# A nanobody against an archaeal PIN domain protein

The surface that the nanobody covered on this archaeal PIN domain protein was mostly helical, with a little adjoining loop. It mixed aromatic and aliphatic side chains with polar, acidic and basic ones.

Target sequence: MPSGNTKFLLDTYAWIEYFRGSSKGEIVNDLIDSEIIYTSIISIAELSDKYYRENLSEEWQDRYRFIVSESYIIQLSMEIAQRSGTRKWKLREENEDIGLADAMIIETAIQKKLTLVSGDPHFENLDNLLFLK

Starting nanobody: QVQLVESGGGLVQVGGSLRLSCVVSGSVSRLKQIGWYRQAPGKRREMVADIIGRSNINYAGSVKGRFTISRDNAKKTSYLQMNNVKPEDTGVYYCRLFEGRDYWGQGTQVTVSS

Backbone model:
Amino acid sequence: MPSGNTKFLLDTYAWIEYFRGSSKGEIVNDLIDSEIIYTSIISIAELSDKYYRENLSEEWQDRYRFIVSESYIIQLSMEIAQRSGTRKWKLREENEDIGLADAMIIETAIQKKLTLVSGDPHFENLDNLLFLK
Amino acid sequence: QVQLVESGGGLVQVGGSLRLSCVVSGSVSRLKQIGWYRQAPGKRREMVADIIGRSNINYAGSVKGRFTISRDNAKKTSYLQMNNVKPEDTGVYYCRLFEGRDYWGQGTQVTVSS
């Protein structure tokens, strides 16, 4: 049930800060407590890659179960996928370092009308962003 | 700072019941990931039961149907109800909270006697 007027998409950065227990992660913790939270399937892939590289596969299983329990997972639709390349190059007009995964997550937020939650400096000028400072 | 204190351990006869409590103090809003682990001498610490998020409750196969985990967020307390205990349930029981990092209690001894 929507209780407020805003729904949030946590990107990979936001989840990392939450699991790290940082001050930025406390903001994410508050959102998880009180708001409707979404997660892109792309962030699941990025997190699984990160934890495997870091030899933290057991920790990842716990964190994966948490993400699935506390958020709605958004799949990569054809509409998001086919527009993500254009999104990437548009974003690169301001920041040449933005990658395709970032663009897919941002396009997901746009198409689903979600407020993106991130502390990634590459995203600071995006519309409809809750920037983690 | 966050502290976890287990209580309720002790000696219990085979087939008996015991209720463990874990009281969490410090700056914690809710017990979002709270669980119970146990360790017998010479063995690795193993998960017994946990609650992950709003409603995801998991049990080790060896305790399923006999143990029940619960939590009371208002009291910042988790409970482990142990019914029909067996000798293999003997060990030190630890409470674990994940809140940005892991927090562990000091443990409470459970000894199942014949």

Every structure and every conclusion about binding here came from computational prediction rather than measurement. Residues are numbered sequentially along each chain, not by an antibody scheme, and CDR1 to CDR3 are the nanobody's binding loops. Each design was made from the baseline, the best sequence up to that point, and compared with it. The starting nanobody could not be placed reliably on the target.

## 1. Position 100

The first design put arginine in place of Gly100 in CDR3, which had no established contacts. Predicted binding was essentially unchanged, and glycine stayed. Arg100 lay against the target's Tyr18 and Gly21 and formed a salt bridge with Glu26, but these plausible contacts brought no net benefit.

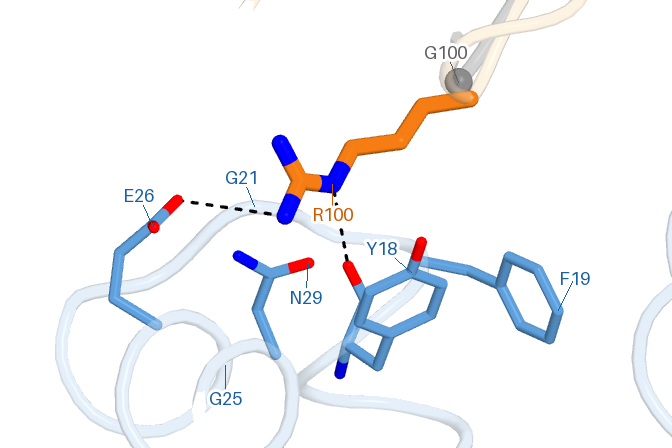
Arginine (orange) in place of Gly100 (gray, old binder laid onto the new pose), with target residues including Tyr18, Gly21 and Glu26 in blue. Dashes in these pictures mark polar contacts in a single prediction; the description keeps to bonds found in a majority of the models.

## 2. Position 30

Glycine went in place of Arg30 in CDR1, whose partners were unknown. The design was expected to be a weaker binder and was dropped. It too lacked a reliable placement, so contacts could not explain the loss.

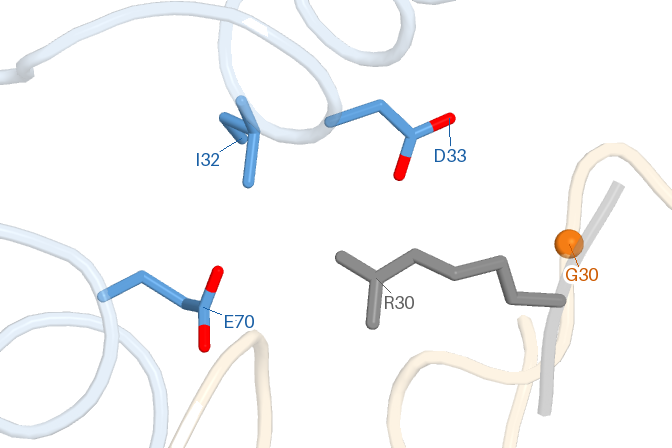
Glycine in place of Arg30, with target Ile32, Asp33 and Glu70.

## 3. Position 53

Tyrosine was tried in place of Gly53 in CDR2, also without known contacts. Predicted affinity was lower, and glycine was retained. The binding position remained uncertain, leaving no structural explanation.

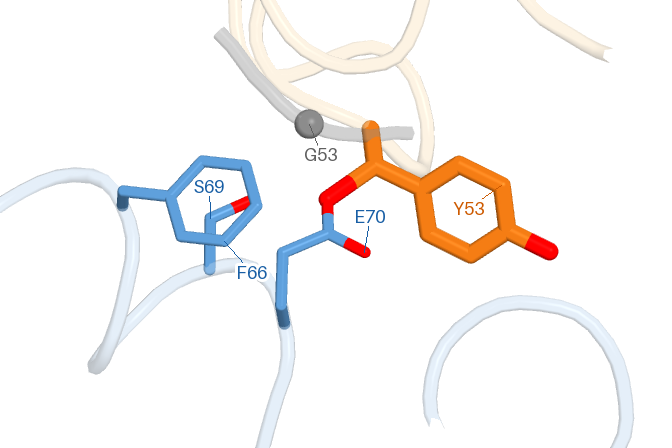
Tyrosine in place of Gly53, with target Phe66, Ser69 and Glu70.

## 4. Position 98

This design had isoleucine in place of Phe98, a CDR3 residue with no defined partners. Predicted binding improved, and it became the baseline. The nanobody now had a credible placement, with Ile98 against the target's Asp62. A smaller, branched hydrophobic side chain may have fitted where the ring did not.

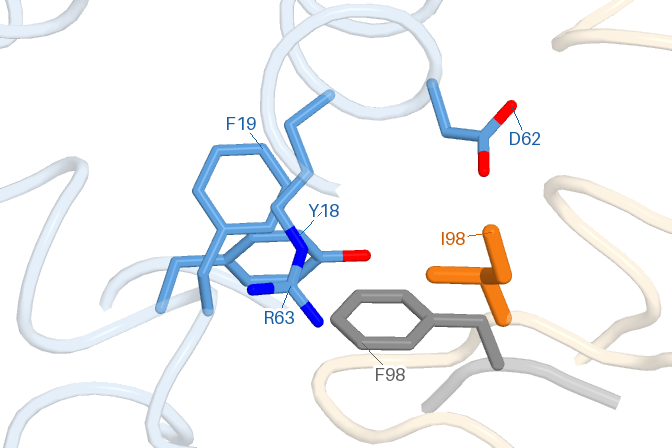
Isoleucine in place of Phe98, with target Tyr18, Phe19, Asp62 and Arg63.

## 5. Position 96

Tyrosine went in place of Arg96, which had formed a salt bridge from CDR3 to the target's Asp62. The result was superior by the score and was carried forward.

Tyr96 rested against Asp62 and hydrogen-bonded to it. Elsewhere, the binder's Tyr37 gained a hydrogen bond to Asp62, its Arg45 paired with target Glu58, and its Ile52 reached target Glu70. The benefit may therefore have come from a better seating of the whole nanobody.

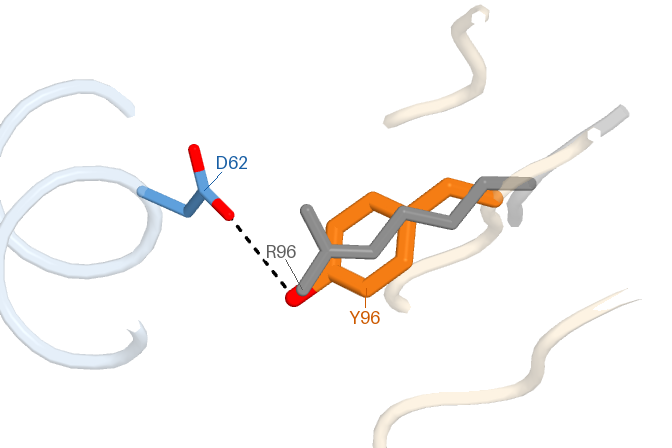
Tyrosine in place of Arg96, with target Asp62.

## 6. Position 100

Leucine was put in place of Gly100, whose backbone now hydrogen-bonded to the target's Tyr18. Predicted binding was reduced, so the baseline stood.

Leu100 kept that bond, added a backbone bond to target Gly21, and touched Tyr18, Gly21, Gly25, Glu26 and Asn29. The binder's Arg44 also paired with target Glu58. The added contacts did not explain the loss. Possibly this loop needed a backbone shape that glycine adopts most easily.

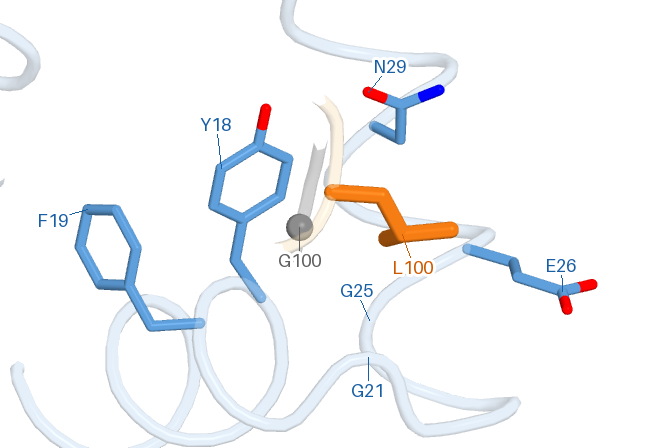
Leucine in place of Gly100, with target Tyr18, Gly21, Gly25, Glu26 and Asn29.

## 7. Positions 98 and 99

Tyrosines went in place of both Ile98 and Glu99 in CDR3. Ile98 had leaned on the target's Phe19 and Asp62, while Glu99 only grazed Tyr18 and Asn29. Predicted affinity was far lower, and the pair was discarded. The nanobody lost its reliable placement. A ring at 98 would echo the earlier disadvantage of phenylalanine, but neither mutation was tested alone.

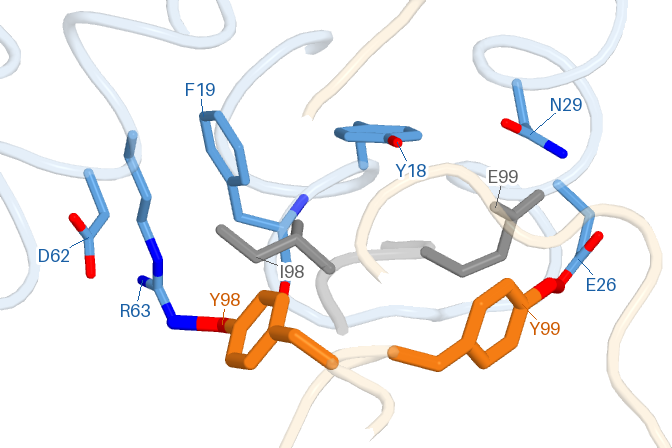
Tyrosines in place of Ile98 and Glu99, with target Tyr18, Phe19, Asn29 and Asp62.

## 8. Positions 50 and 53

In CDR2, tyrosine went in place of Asp50 and aspartate in place of Gly53. Asp50 had formed a salt bridge with the target's Arg65, and Gly53 had just brushed Glu70. This design was far inferior by the score and was set aside. No trustworthy complex emerged. Losing the salt bridge, bringing an acid near Glu70, or giving up glycine could each have contributed.

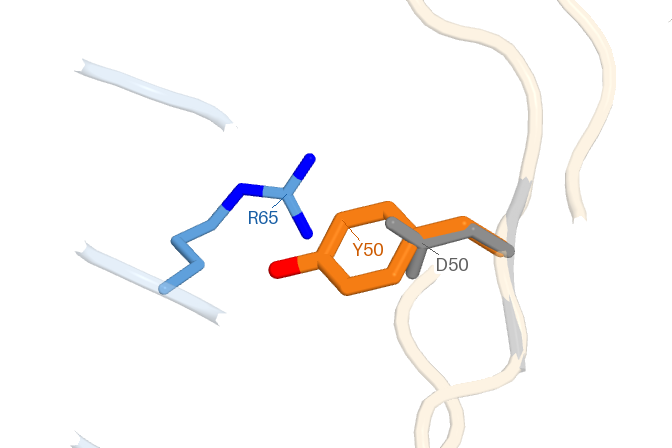
Tyrosine in place of Asp50, with target Arg65 and the variant laid onto the earlier design's pose.

## 9. Position 29

Arginine was introduced in place of Ser29, a CDR1 residue in slight contact with the target's Asn29 and Asp33. The design was expected to be a stronger binder and became the baseline. Arg29 held no consistent contact with the target, so the interface offered no direct reason for the gain.

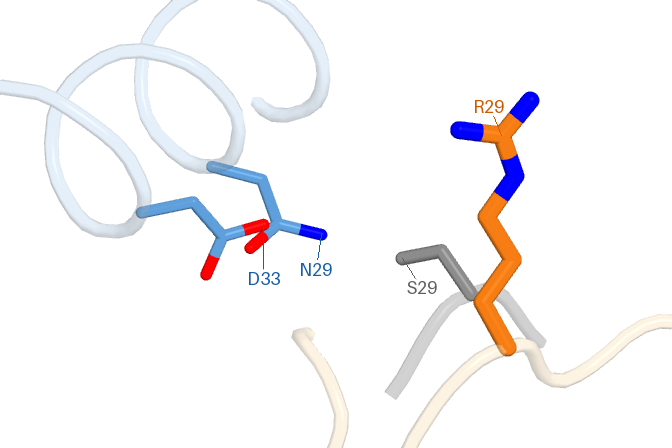
Arginine in place of binder Ser29, with target Asn29 and Asp33.

## 10. Position 33

Glutamate went in place of the binder's Gln33 in CDR1, which had touched the target's Phe66 and hydrogen-bonded to the backbone of Asp62. Predicted binding was greatly reduced, and glutamine stayed. The placement became uncertain. Although similar in shape, glutamate lacks glutamine's hydrogen-bond donor, and its charge was probably unwelcome beside Asp62 and an aromatic ring.

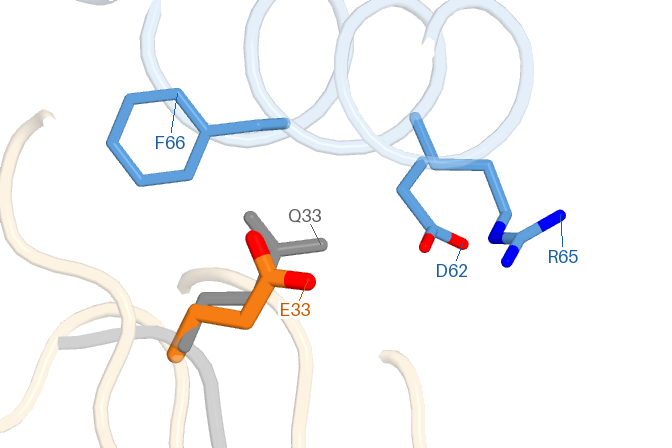
Glutamate in place of Gln33, with target Asp62, Arg65 and Phe66.

## 11. Positions 33 and 102

This design combined phenylalanine in place of Gln33 with glycine in place of Asp102 in CDR3. Gln33 had contacted the target's Asp62 and Phe66, and Asp102 had formed a salt bridge with Arg63. Predicted affinity was higher, and both mutations entered the baseline.

Phe33 nestled against Asp62, Arg65 and Phe66, while Gly102 made no lasting contact. More of CDR1 engaged: Arg29 met target Asp33, Arg30 formed a salt bridge with Glu70, and Lys32 lay against Glu70. Meanwhile the binder's Tyr37 no longer lay against Asp62, Arg45 left Glu58, and Ile52 left Phe66. An aromatic ring plausibly suited Phe66 and the long side chain of Arg65, but the credit belonged to the two mutations together.

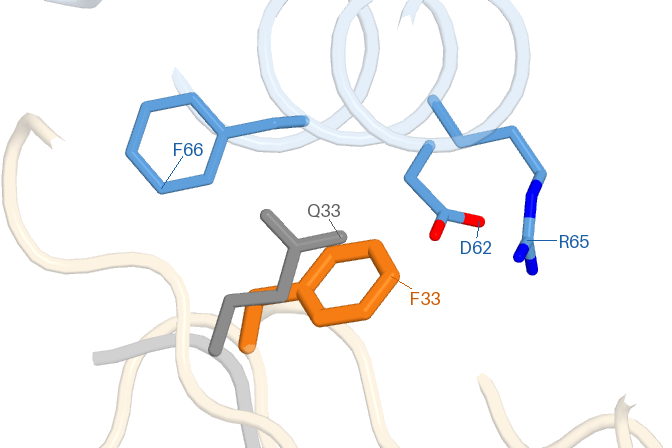
Phenylalanine in place of Gln33, with target Asp62, Arg65 and Phe66.

## 12. Position 100

Alanine was tried in place of Gly100, still bonded through its backbone to the target's Tyr18. The design was expected to be a much weaker binder and was not kept. It could no longer be positioned with confidence. That a single methyl group cost so much suggested a need for glycine's backbone freedom.

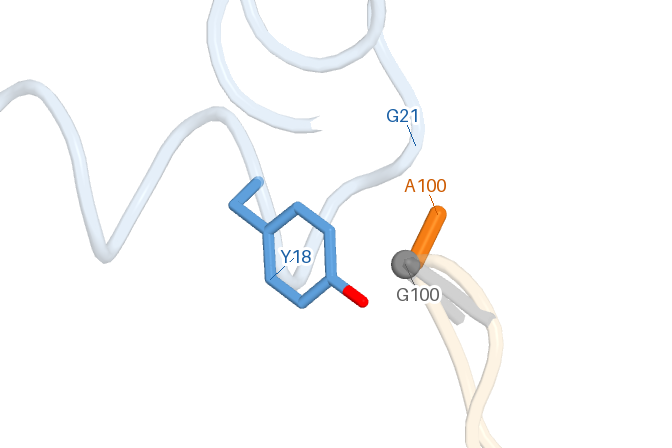
Alanine in place of Gly100, with target Tyr18 and Gly21.

## 13. Position 101

Glycine went in place of Arg101, which had rested on the target's Gly21 from CDR3. The design proved inferior by the score, so arginine remained. Gly101 only skimmed Tyr18, Phe19 and Gly21. The binder's Lys32 also lost target Glu70, and Gly53 lost a backbone hydrogen bond to Ser69. Arg101 may have helped steady the nanobody's overall orientation.

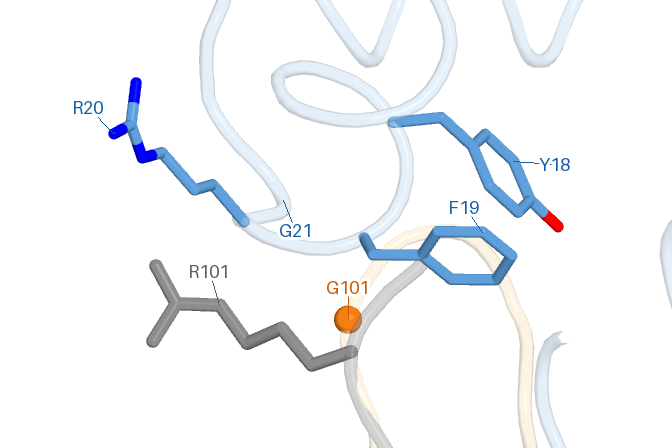
Glycine in place of Arg101, with target Tyr18, Phe19, Arg20 and Gly21.

## 14. Position 29

Tyrosine was put in place of Arg29, which by then lay against the target's Asp33. Predicted affinity was about the same, and the baseline kept arginine. Tyr29 touched the same aspartate, suggesting that a large side chain served here with or without a positive charge.

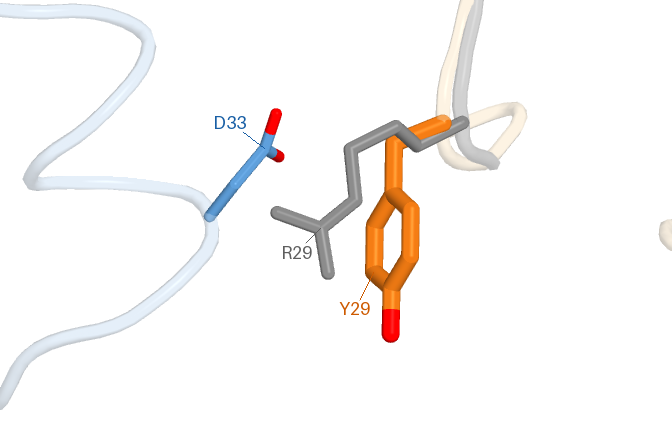
Tyrosine in place of Arg29, with target Asp33.

## 15. Positions 53 and 100

Arginine went in place of Gly53, and alanine in place of Gly100. The backbones of these glycines had hydrogen-bonded to the target's Ser69 and Tyr18, respectively. Predicted binding fell sharply, and neither mutation was adopted.

Ala100 kept its bond, and Arg53 formed a salt bridge with target Glu70. However, the binder's Arg30 and Lys32 lost Glu70, and Arg29 lost Asp33. Arg53 may have displaced CDR1, but alanine alone had already been very costly, so arginine's share was unclear.

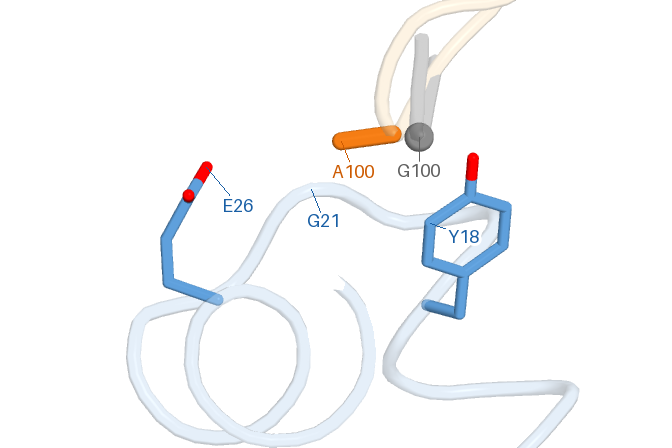
Alanine in place of Gly100, with target Tyr18, Gly21 and Glu26.

## 16. Position 100

Lysine was tested in place of Gly100, the backbone partner of the target's Tyr18. Predicted affinity was much lower, and glycine stayed.

Lys100 preserved the backbone bond, touched Tyr18, Glu26 and Asn29, and formed a salt bridge with Glu26, while the binder's Phe33 lost target Arg65. A side chain here apparently disturbed the fit more than its contacts repaid. Arginine had been neutral only in the starting nanobody, which had no settled fit to disturb.

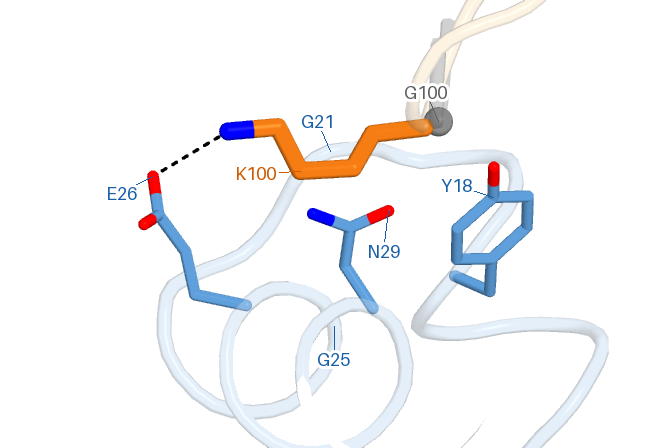
Lysine in place of Gly100, with target Tyr18, Glu26 and Asn29.

## 17. Position 52

Tyrosine went in place of Ile52, which had lain against the target's Arg65 and Ser69 from CDR2. Predicted binding improved, making this the new baseline.

Tyr52 kept both partners. The binder's Ile98 regained contact with target Phe19, although Gly53 lost its backbone bond to Ser69. The broad ring may have covered Arg65 better, since aromatic faces pair well with arginine.

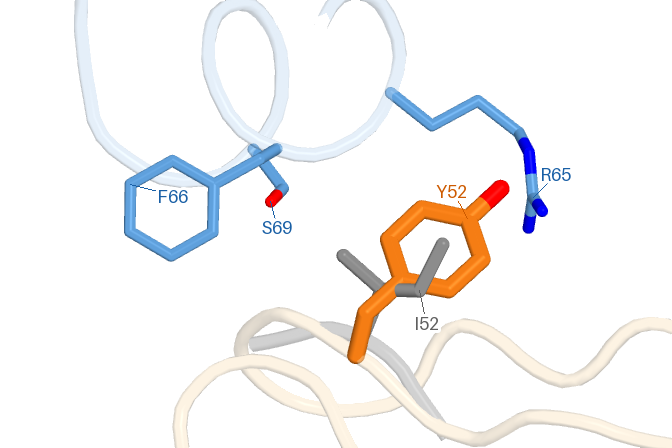
Tyrosine in place of Ile52, with target Arg65, Phe66 and Ser69.

## 18. Position 53

Serine was put in place of Gly53, now only in glancing contact with the target's Ser69 and Glu70. The design was far inferior by the score and was rejected.

Ser53 hydrogen-bonded to Glu70. The binder's Arg30 and Arg54 gained bonds to the target backbone at Ile32 and Ser69, respectively, and Tyr52 reached Phe66. But Phe33 lost target Asp62 and Arg65, and Ile98 lost Phe19. Replacing glycine may have reshaped CDR2 and shifted the nanobody, trading central packing for peripheral hydrogen bonds.

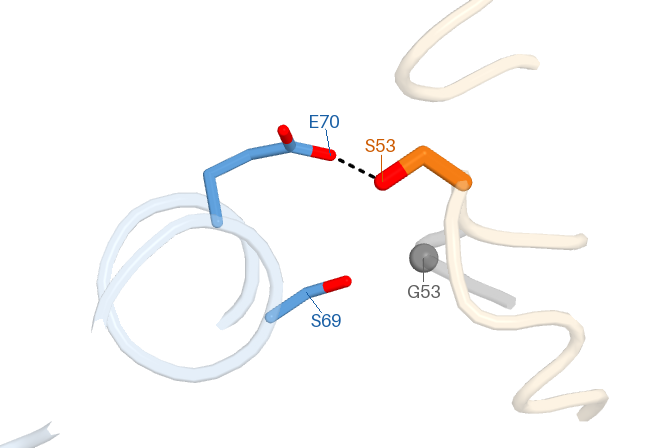
Serine in place of Gly53, with target Ser69 and Glu70.

## The resulting nanobody

Design 17 was the best overall, carrying the mutations to Arg29, Phe33, Tyr52, Tyr96, Ile98 and Gly102. It was expected to be a far stronger binder than the start, and its interface was predicted with confidence.

Final sequence: QVQLVESGGGLVQVGGSLRLSCVVSGSVRRLKFIGWYRQAPGKRREMVADIYGRSNINYAGSVKGRFTISRDNAKKTSYLQMNNVKPEDTGVYYCYLIEGRGYWGQGTQVTVSS

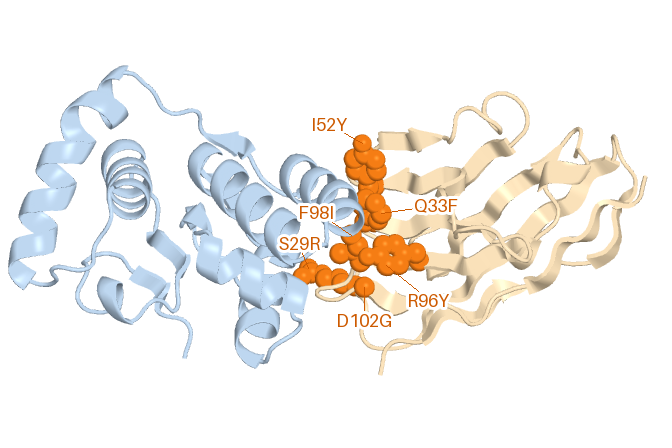
The final complex, with the target pale blue, the binder pale orange and side chains that differ from the start as orange spheres.

## What this target wants from a binder

The predictions favored hydrophobic and aromatic side chains over the target's Phe19, Asp62, Arg65, Phe66 and Ser69, supplied by the binder's Ile98, Phe33 and Tyr52. Beside them, the binder's Tyr37 hydrogen-bonded to Asp62 and its Asp50 formed a salt bridge with Arg65. Tyrosine was preferred to arginine at 96, although it was not among the final contacts.

The target's acidic Asp33 and Glu70 suited basic CDR1 residues. Arg30 formed salt bridges with both, and Lys32 paired with Asp33 while touching Ile32, Phe66 and Glu70. Position 29 accepted arginine or tyrosine. Near the target's Tyr18 and Gly21, the predictions favored Gly100 with its backbone hydrogen bond, followed by Arg101.

They argued against replacing Gly53 or Gly100, placing an acid at binder position 33, using a ring at 98, or removing the side chains of Arg30 and Arg101. An added salt bridge or hydrogen bond was no guarantee of better predicted binding, especially when the central packing loosened.